# Designing a Minibinder Against a DUF6471 Domain

## The two chains

The target is a DUF6471 domain-containing protein from Comamonadaceae; the sequence shown may be one domain of it. The binder is a 68-residue minibinder with three helices.

Target sequence: MTTRTTAASSSQTPEWAEWEELAWSTLVDAMKQHKVGYKVLSRELEKFGIYESPGQLNRKVNRKKFSAAFLLACLEAIDPDGEG

Starting design: MSLALRMSRARLRALIKSVARWFLAKLRRRGRKGSAEEFLEAFYEFFKEQDGDEEIAELVKEVLEEII

This is the structural model for those sequences.
């Protein structure tokens, strides 16, 4: 039967876990660049109806399983005038 | 949660474009050699599967057409 390593798919595309790492590194890098910590992020995210403490955000971000919507909200919260 | 209710459509599009470009740049840095089309299709699937938000999925599709 077909193996999971069949080359017909994803020969050059990342595995799902690597996509999660890319999203994580993008968010963490943006936080570093703009010097935004989880306290500030927590407050700014209230604009998007997201009510999580800084500790909850820290755990959620580093678990690397956050949604695309969460990522986008965080990036907007960090740099609302952002370089797009 | 619907970001479209809290953020302008134009800003969402700009953010999605930036994220797509950042992902592609990071993939290149890691030595991945795929077509941009293949990477962007996988990017769309990742965002669609993670969120399930129809508005965000639609915006991602629109942005990918602009990048390609």
């Amino acid at each position: 039967m077909t193996t999971r390593t069949t080359a017909a798919s994803s020969s050059q595309t990342p595995e799902w876990a690597e996509w999660e790492e890319l999203a994580w590194s993008t968010l963490v890098d943006a936080m570093k660049q703009h010097k935004v910590g989880y306290k500030v992020l927590s407050r700014e995210l209230e604009k998007f109806g997201i009510y999580e403490s800084p500790g909850q955000l820290n755990r959620k971000v580093n678990r690397k399983k956050f949604s695309a919507a969460f990522l986008l909200a965080c990036l907007e919260a960090i740099d609302p005038d952002g370089e797009g | 949660m619907s970001l479209a209710l809290r953020m302008s459509r134009a800003r969402l599009r700009a953010l999605i474009k930036s994220v797509a470009r950042w992902f592609l740049a990071k993939l290149r840095r890691r030595g991945r050699k795929g077509s941009a089309e293949e990477f962007l299709e996988a990017f769309y699937e990742f965002f669609k599967e993670q969120d399930g938000d129809e508005e965000i999925a639609e915006l991602v599709k629109e942005v990918l057409e602009e990048i390609i």

Every structure here is a model's prediction, and every effect reported is read from a computed interface score, not from an experiment. Each round tries one or more mutations on the template, the best design so far, and a variant replaces it only by scoring higher.

## The site

The target offers two neighboring helical surfaces. One carries W16, W19, L22, A23 and T26; the other carries A68, A69, L72, L75 and E76, with F48 close by. Acidic residues, including E15, E18, D29 and D79, are scattered around the greasy parts. In the starting model, the binder's helix 1 and helix 2 cover much of this area, helped by its N-terminal loop and the loop after helix 2.

## Helix 1 and the start of helix 2

The first round tests W22I, in the binder's helix 1. It is predicted to improve binding, and it becomes the template. W22 touches the target's T26 and L75, while I22 keeps only T26. The contact list shrinks, so it doesn't explain the gain; perhaps a smaller side chain simply fits better here.

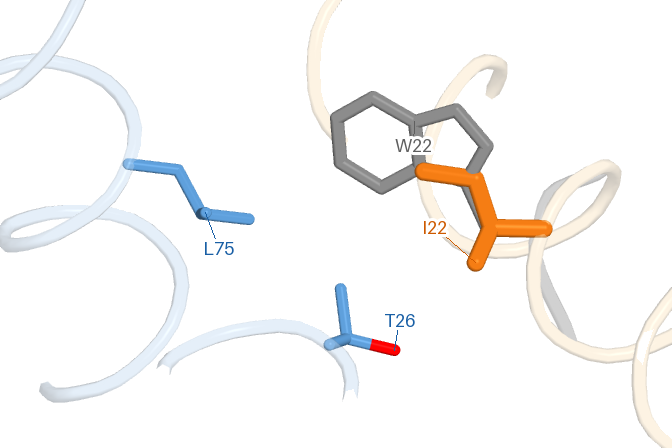
W22I beside the target's T26 and L75, with the old side chain in gray, the new one in orange and the target's residues in blue. Throughout, dashed lines are the polar contacts of just the one model drawn; only those that persist from model to model count as bonds in the text.

Next comes F39L, at the start of helix 2. The score hardly moves, and the template stays. F39 lies against the target's Q12, T13 and P14, whereas L39 only grazes P14 and W19. Elsewhere, the binder's R32 gains a hydrogen bond to the backbone of the target's S11. Losing the aromatic ring seems to cost little at this edge.

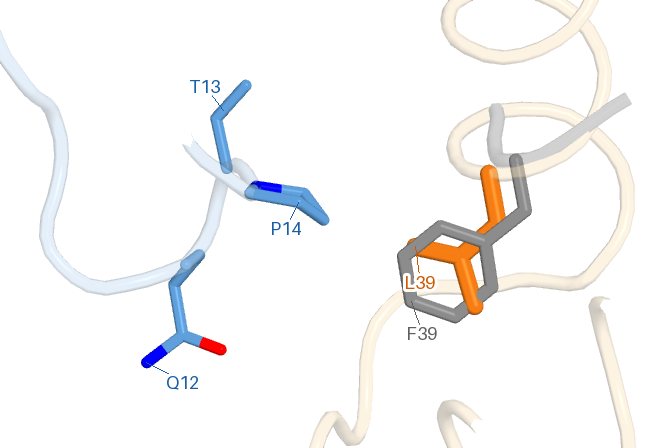
F39L near the target's Q12, T13 and P14.

## The helix faces and the loop at 50

A triple change follows: L15Y in helix 1, F46W in helix 2 and Q50D in the loop after it. Together they are predicted to impair binding, so the template holds. Y15 keeps L15's contacts with the target's L72, L75 and E76, and adds hydrogen bonds to E76 and to the backbone of D79. W46 gives up E20 and reaches A68, while D50 bonds to S67. Yet the binder's M7 loses F48 and its I16 loses L72. The bulkier rings at 15 and 46 may disturb nearby packing, but the three effects can't be separated.

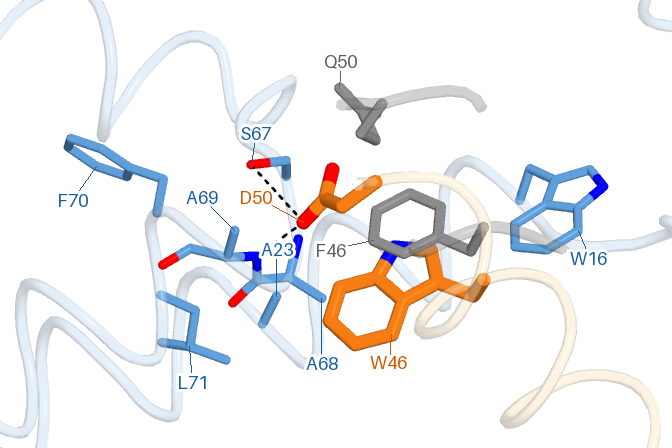
F46W and Q50D, with target residues including W16, A23, S67 and A68.

Position 39 returns with F39H, which scores level with the template and isn't carried forward. H39 keeps the target's T13 but loses Q12 and P14. The binder's R11 picks up packing against E76. As with leucine, the change in size and polarity seems to matter little here.

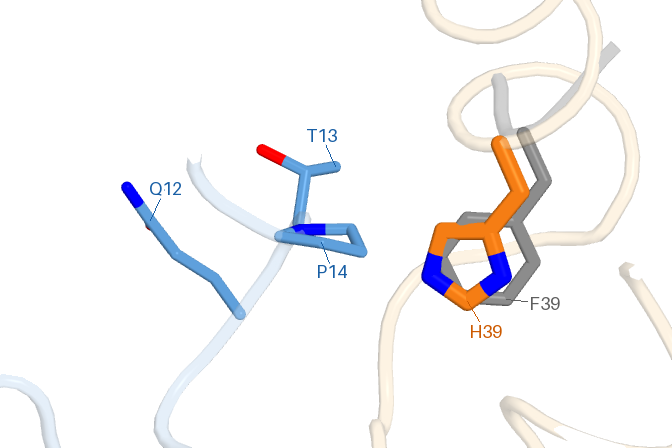
F39H near the target's Q12, T13 and P14.

Another round combines M7A in the N-terminal loop, F23Y in helix 1 and F47L in helix 2. The trio is predicted to destabilize the complex by a large margin, and the template is kept. Before the change, M7 covers the target's F48 and E76, F23 sits among W19, L22 and A23, and F47 meets A68. Afterward, the model can't place the binder with confidence, so there are no new contacts to interpret. All three residues face largely hydrophobic surface; trimming two of them and adding a polar hydroxyl to the third may weaken that grip, with no way to apportion the loss.

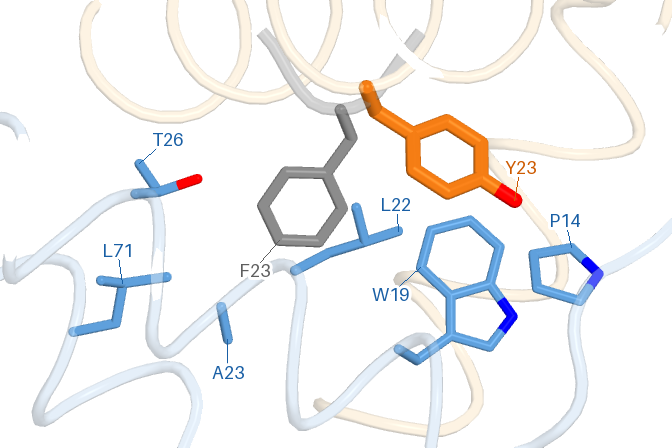
F23Y, with the variant laid onto the earlier design's pose, near target residues including W19, L22 and A23.

L12V, in helix 1, makes no real difference, and the template is unchanged. Both side chains only brush the target's L72. Some neighboring contacts shift: the binder's L5 gains A69 and A73, while its L3 loses L72 and A73. Valine is slightly smaller but equally greasy, which fits the flat result.

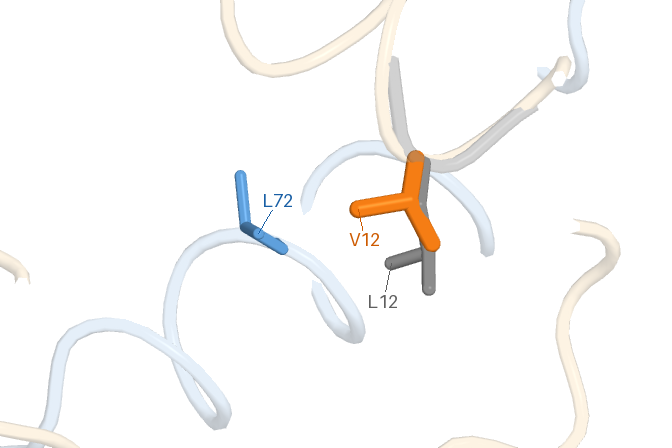
L12V near the target's L72.

## The N-terminal loop, helix 2 and helix 3

R6Y in the N-terminal loop is combined with A42R and F47M in helix 2. This set is predicted to stabilize the complex and becomes the new template. R6 rests on the target's F48; Y6 covers both K47 and F48. A42 touches T13 and W19, while R42 keeps W19 and forms a salt bridge with E15. M47 holds A68 and adds L72. The pairing of opposite charges at R42 is a plausible contributor, though the round doesn't show which mutation matters most.

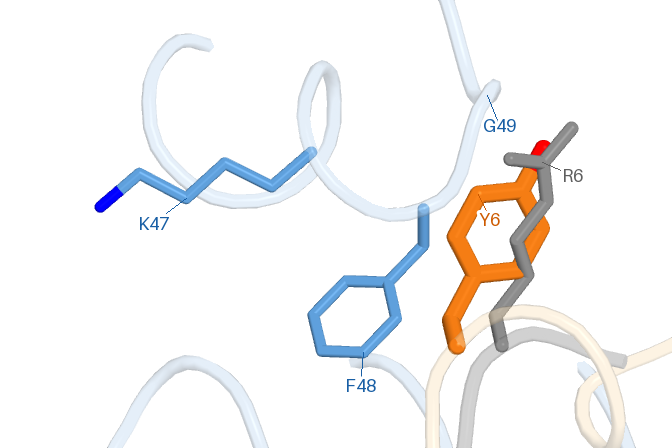
R6Y near the target's K47, F48 and G49.

In helix 3, I56L leaves the prediction about where it was, so the template remains. Both side chains sit against the target's A69 and L72. The binder's R11 loses its hydrogen bond to the backbone of P80, and I16 loses L72. Isoleucine and leucine are similar in size and greasiness, so near-equivalence is unsurprising.

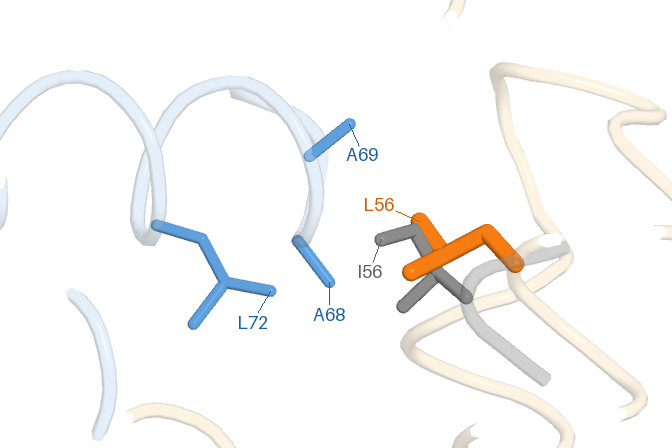
I56L near the target's A68, A69 and L72.

## The loop after helix 2 and the chain's first residues

Q50T, in the loop after helix 2, scores above the template and replaces it. Q50 has no steady partner on the target. T50 meets W16 and S67, and its side chain hydrogen-bonds to the backbone of A68. A compact side chain that is still polar may suit this spot.

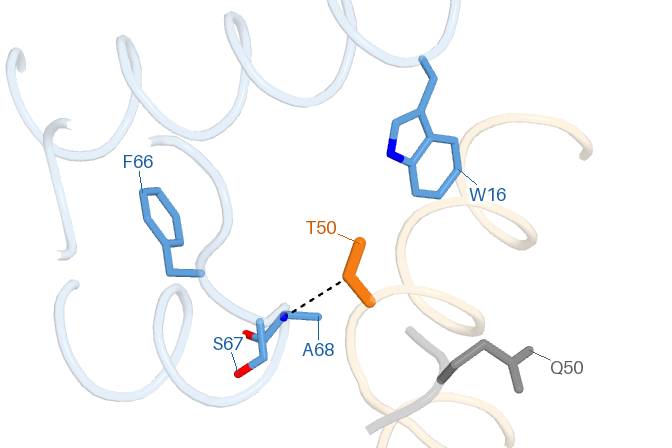
Q50T near the target's W16, F66, S67 and A68, with the old binder laid onto the new pose.

At the very start of the chain, M1L brings no clear change, and the template carries on. M1 just grazes the target's F48, while L1 rests on I50 and A69. Against that, the binder's F39 loses W19. One greasy side chain replaces another, apparently with little at stake.

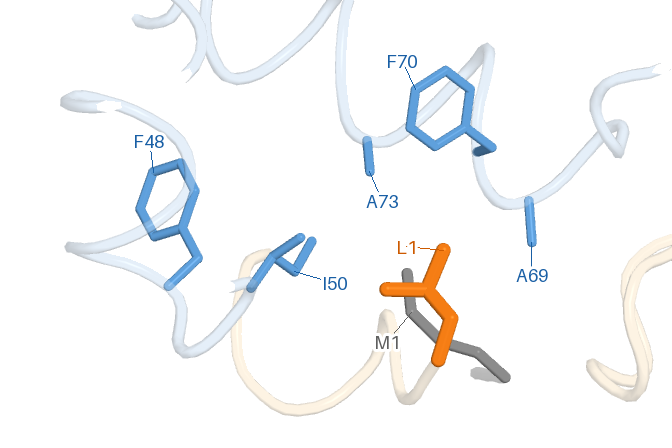
M1L near target residues including F48, I50, A69 and A73.

L3A in the N-terminal loop is then joined by E45I, late in helix 2, and E49R, in the loop that follows. The combination scores below the template, which stays. L3 covers the target's F48, A69, L72 and A73; A3 keeps only A73. Position 45 stays at the margin of W16, and position 49 still packs against W16. The binder's M7 also loses F48, and its R30 loses a salt bridge with E21. Alanine is probably too small to replace leucine's coverage, but the other two mutations may share the blame.

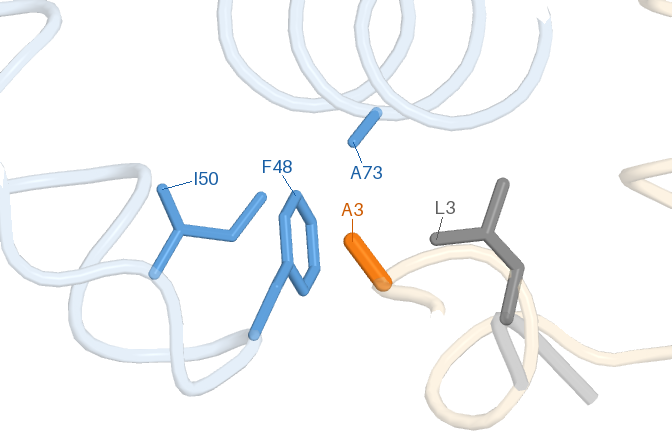
L3A near the target's F48, I50 and A73, with the old binder laid onto the new pose.

## The charged rim

S18R in helix 1 is paired with E45R in helix 2 and a second try of I56L in helix 3. The three together are predicted to improve binding, and they form the new template. S18 has no steady partner; R18 forms a salt bridge with the target's D79 and touches G84. R45 stays at the margin of W16, and L56 keeps A69 and L72. Since I56L alone was neutral on an earlier template, the added positive charge is the likelier source of the gain, though this round can't divide it between the two arginines.

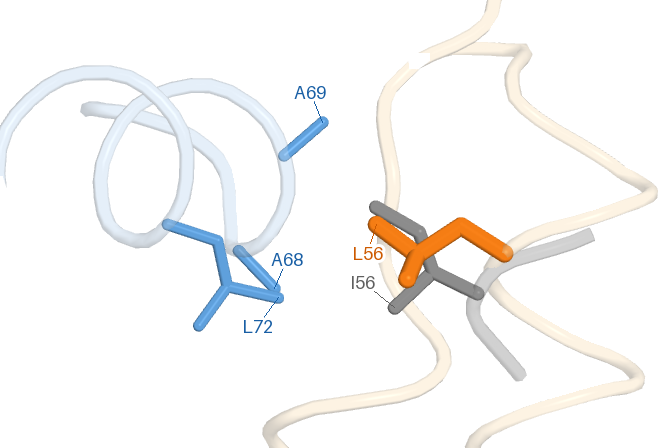
I56L near the target's A68, A69 and L72.

## The loop facing A68

M1L returns alongside R45K in helix 2 and T50I in the following loop. The result is a large predicted loss, and the template stands. L1 keeps the target's A69 but drops I50. K45, like R45, is marginal to W16. I50 actually gains firmer contact with W16, S67 and A68, but the backbone-to-backbone hydrogen bond between the binder's E49 and A68 disappears. Isoleucine also lacks threonine's hydroxyl, which may count against it, but the mutations aren't isolated.

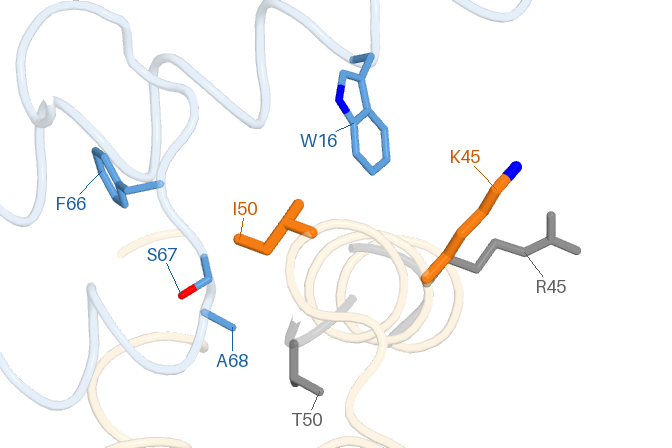
T50I and R45K near the target's W16, F66, S67 and A68, with the old binder laid onto the new pose.

R45E and M47F, both in helix 2, are tested with T50N in the loop. This variant falls far below the template, which is retained. E45 remains marginal to the target's W16, F47 keeps A68 and L72, and N50 packs on S67. Around them, the binder's L3 loses F48, R42 loses its packing on E15, and the E49 backbone bond to A68 is gone again. Restoring a negative charge at 45, near an acidic surface, may hurt, but the blame can't be assigned.

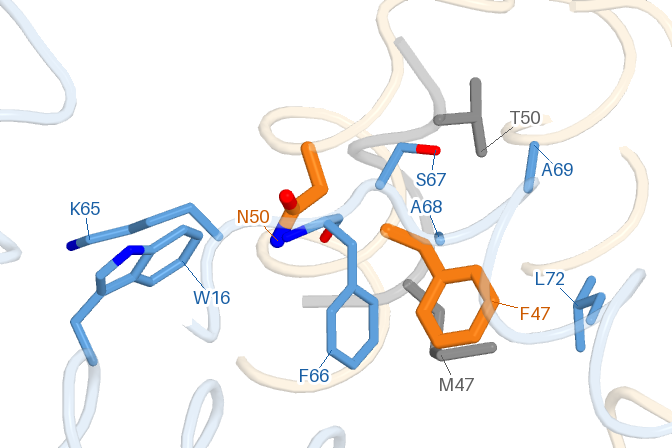
M47F and T50N, with target residues including W16, S67, A68 and L72.

G52D, further along the same loop, is predicted to impair binding on its own, and it isn't adopted. Neither residue touches the target. T50 and D51 of the binder even gain hydrogen bonds, to the backbone of A68 and to S67. Meanwhile L3 loses F48, and E49 loses both W16 and its backbone bond to A68. Contacts alone don't settle the matter; glycine is unusually flexible, so replacing it may reshape the loop.

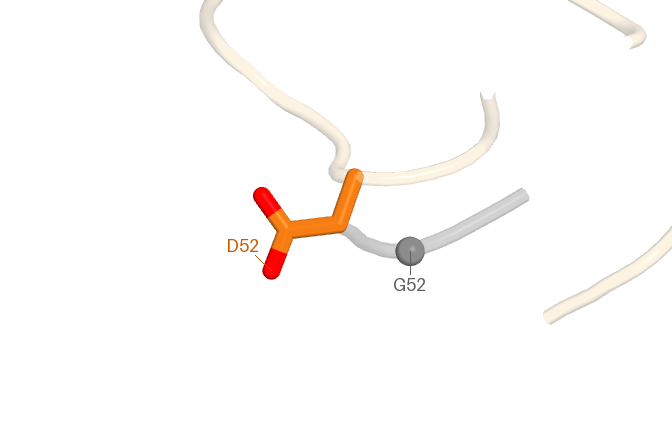
G52D, with no target residue close enough to be drawn.

Y6L in the N-terminal loop, F23Y in helix 1 and D51L in the loop after helix 2 are tried together. They are predicted to destabilize the complex severely, and the template is unchanged. L6 keeps the target's F48 but loses K47. Y23 keeps W19 and L22 but loses A23. L51 gains A68 and A69, where D51 only brushed S67. The tyrosine hydroxyl may again sit poorly in a greasy pocket, though the other two mutations remain possible culprits.

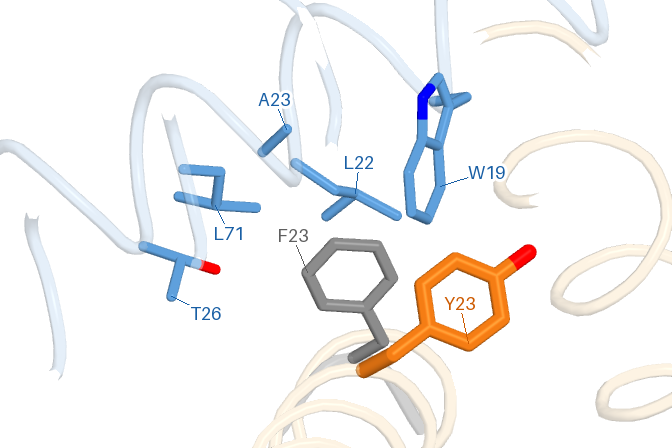
F23Y near target residues including W19, L22 and A23.

## The best design and what this target wants

The best design is the template formed by S18R, E45R and I56L, which also carries W22I, R6Y, A42R, F47M and Q50T. It scores far above the starting design, and its interface is predicted with confidence.

Final design: MSLALYMSRARLRALIKRVARIFLAKLRRRGRKGSAEEFLERFYRFMKETDGDEELAELVKEVLEEII

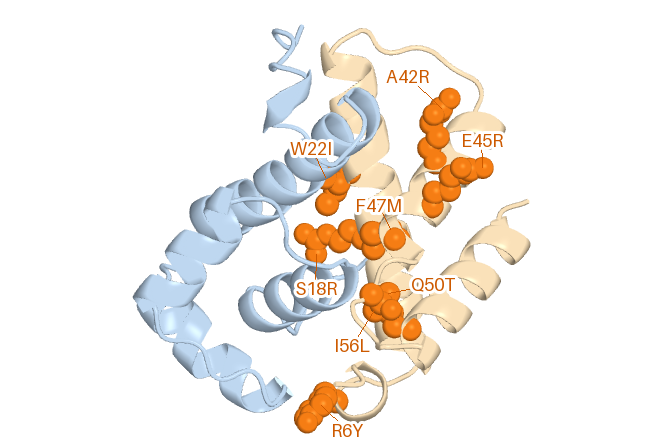
The whole final complex, with the target in pale blue, the binder in pale orange and the side chains that differ from the start as orange spheres.

The predictions favor a greasy core. The binder's F23, F43 and F46 gather around the target's W19, while L3, M47 and L56 cover A68, A69 and L72. At 23, phenylalanine looks safer than tyrosine, which appears in two rounds with large losses, never alone. Methionine at 47 is favored over leucine or phenylalanine, again only from combined mutations. Leucine at 3 seems worth keeping, and isoleucine at 22 has the clearer support of a single-mutation round.

Around that core, the predictions favor positive charge facing the target's acids: R42 toward E15 and R18 toward D79, alongside the original R11, K26, R30 and R32, which were never mutated. Arginine at 45 belongs to the best design, but its own effect is unresolved.

The loop after helix 2 appears least forgiving. Threonine at 50 beats glutamine directly, while aspartate, isoleucine and asparagine appear only in losing combinations. Glycine at 52 is best left alone. Positions 1, 12, 39 and 56 tolerate the single swaps tried, so they look like poor places to seek large gains.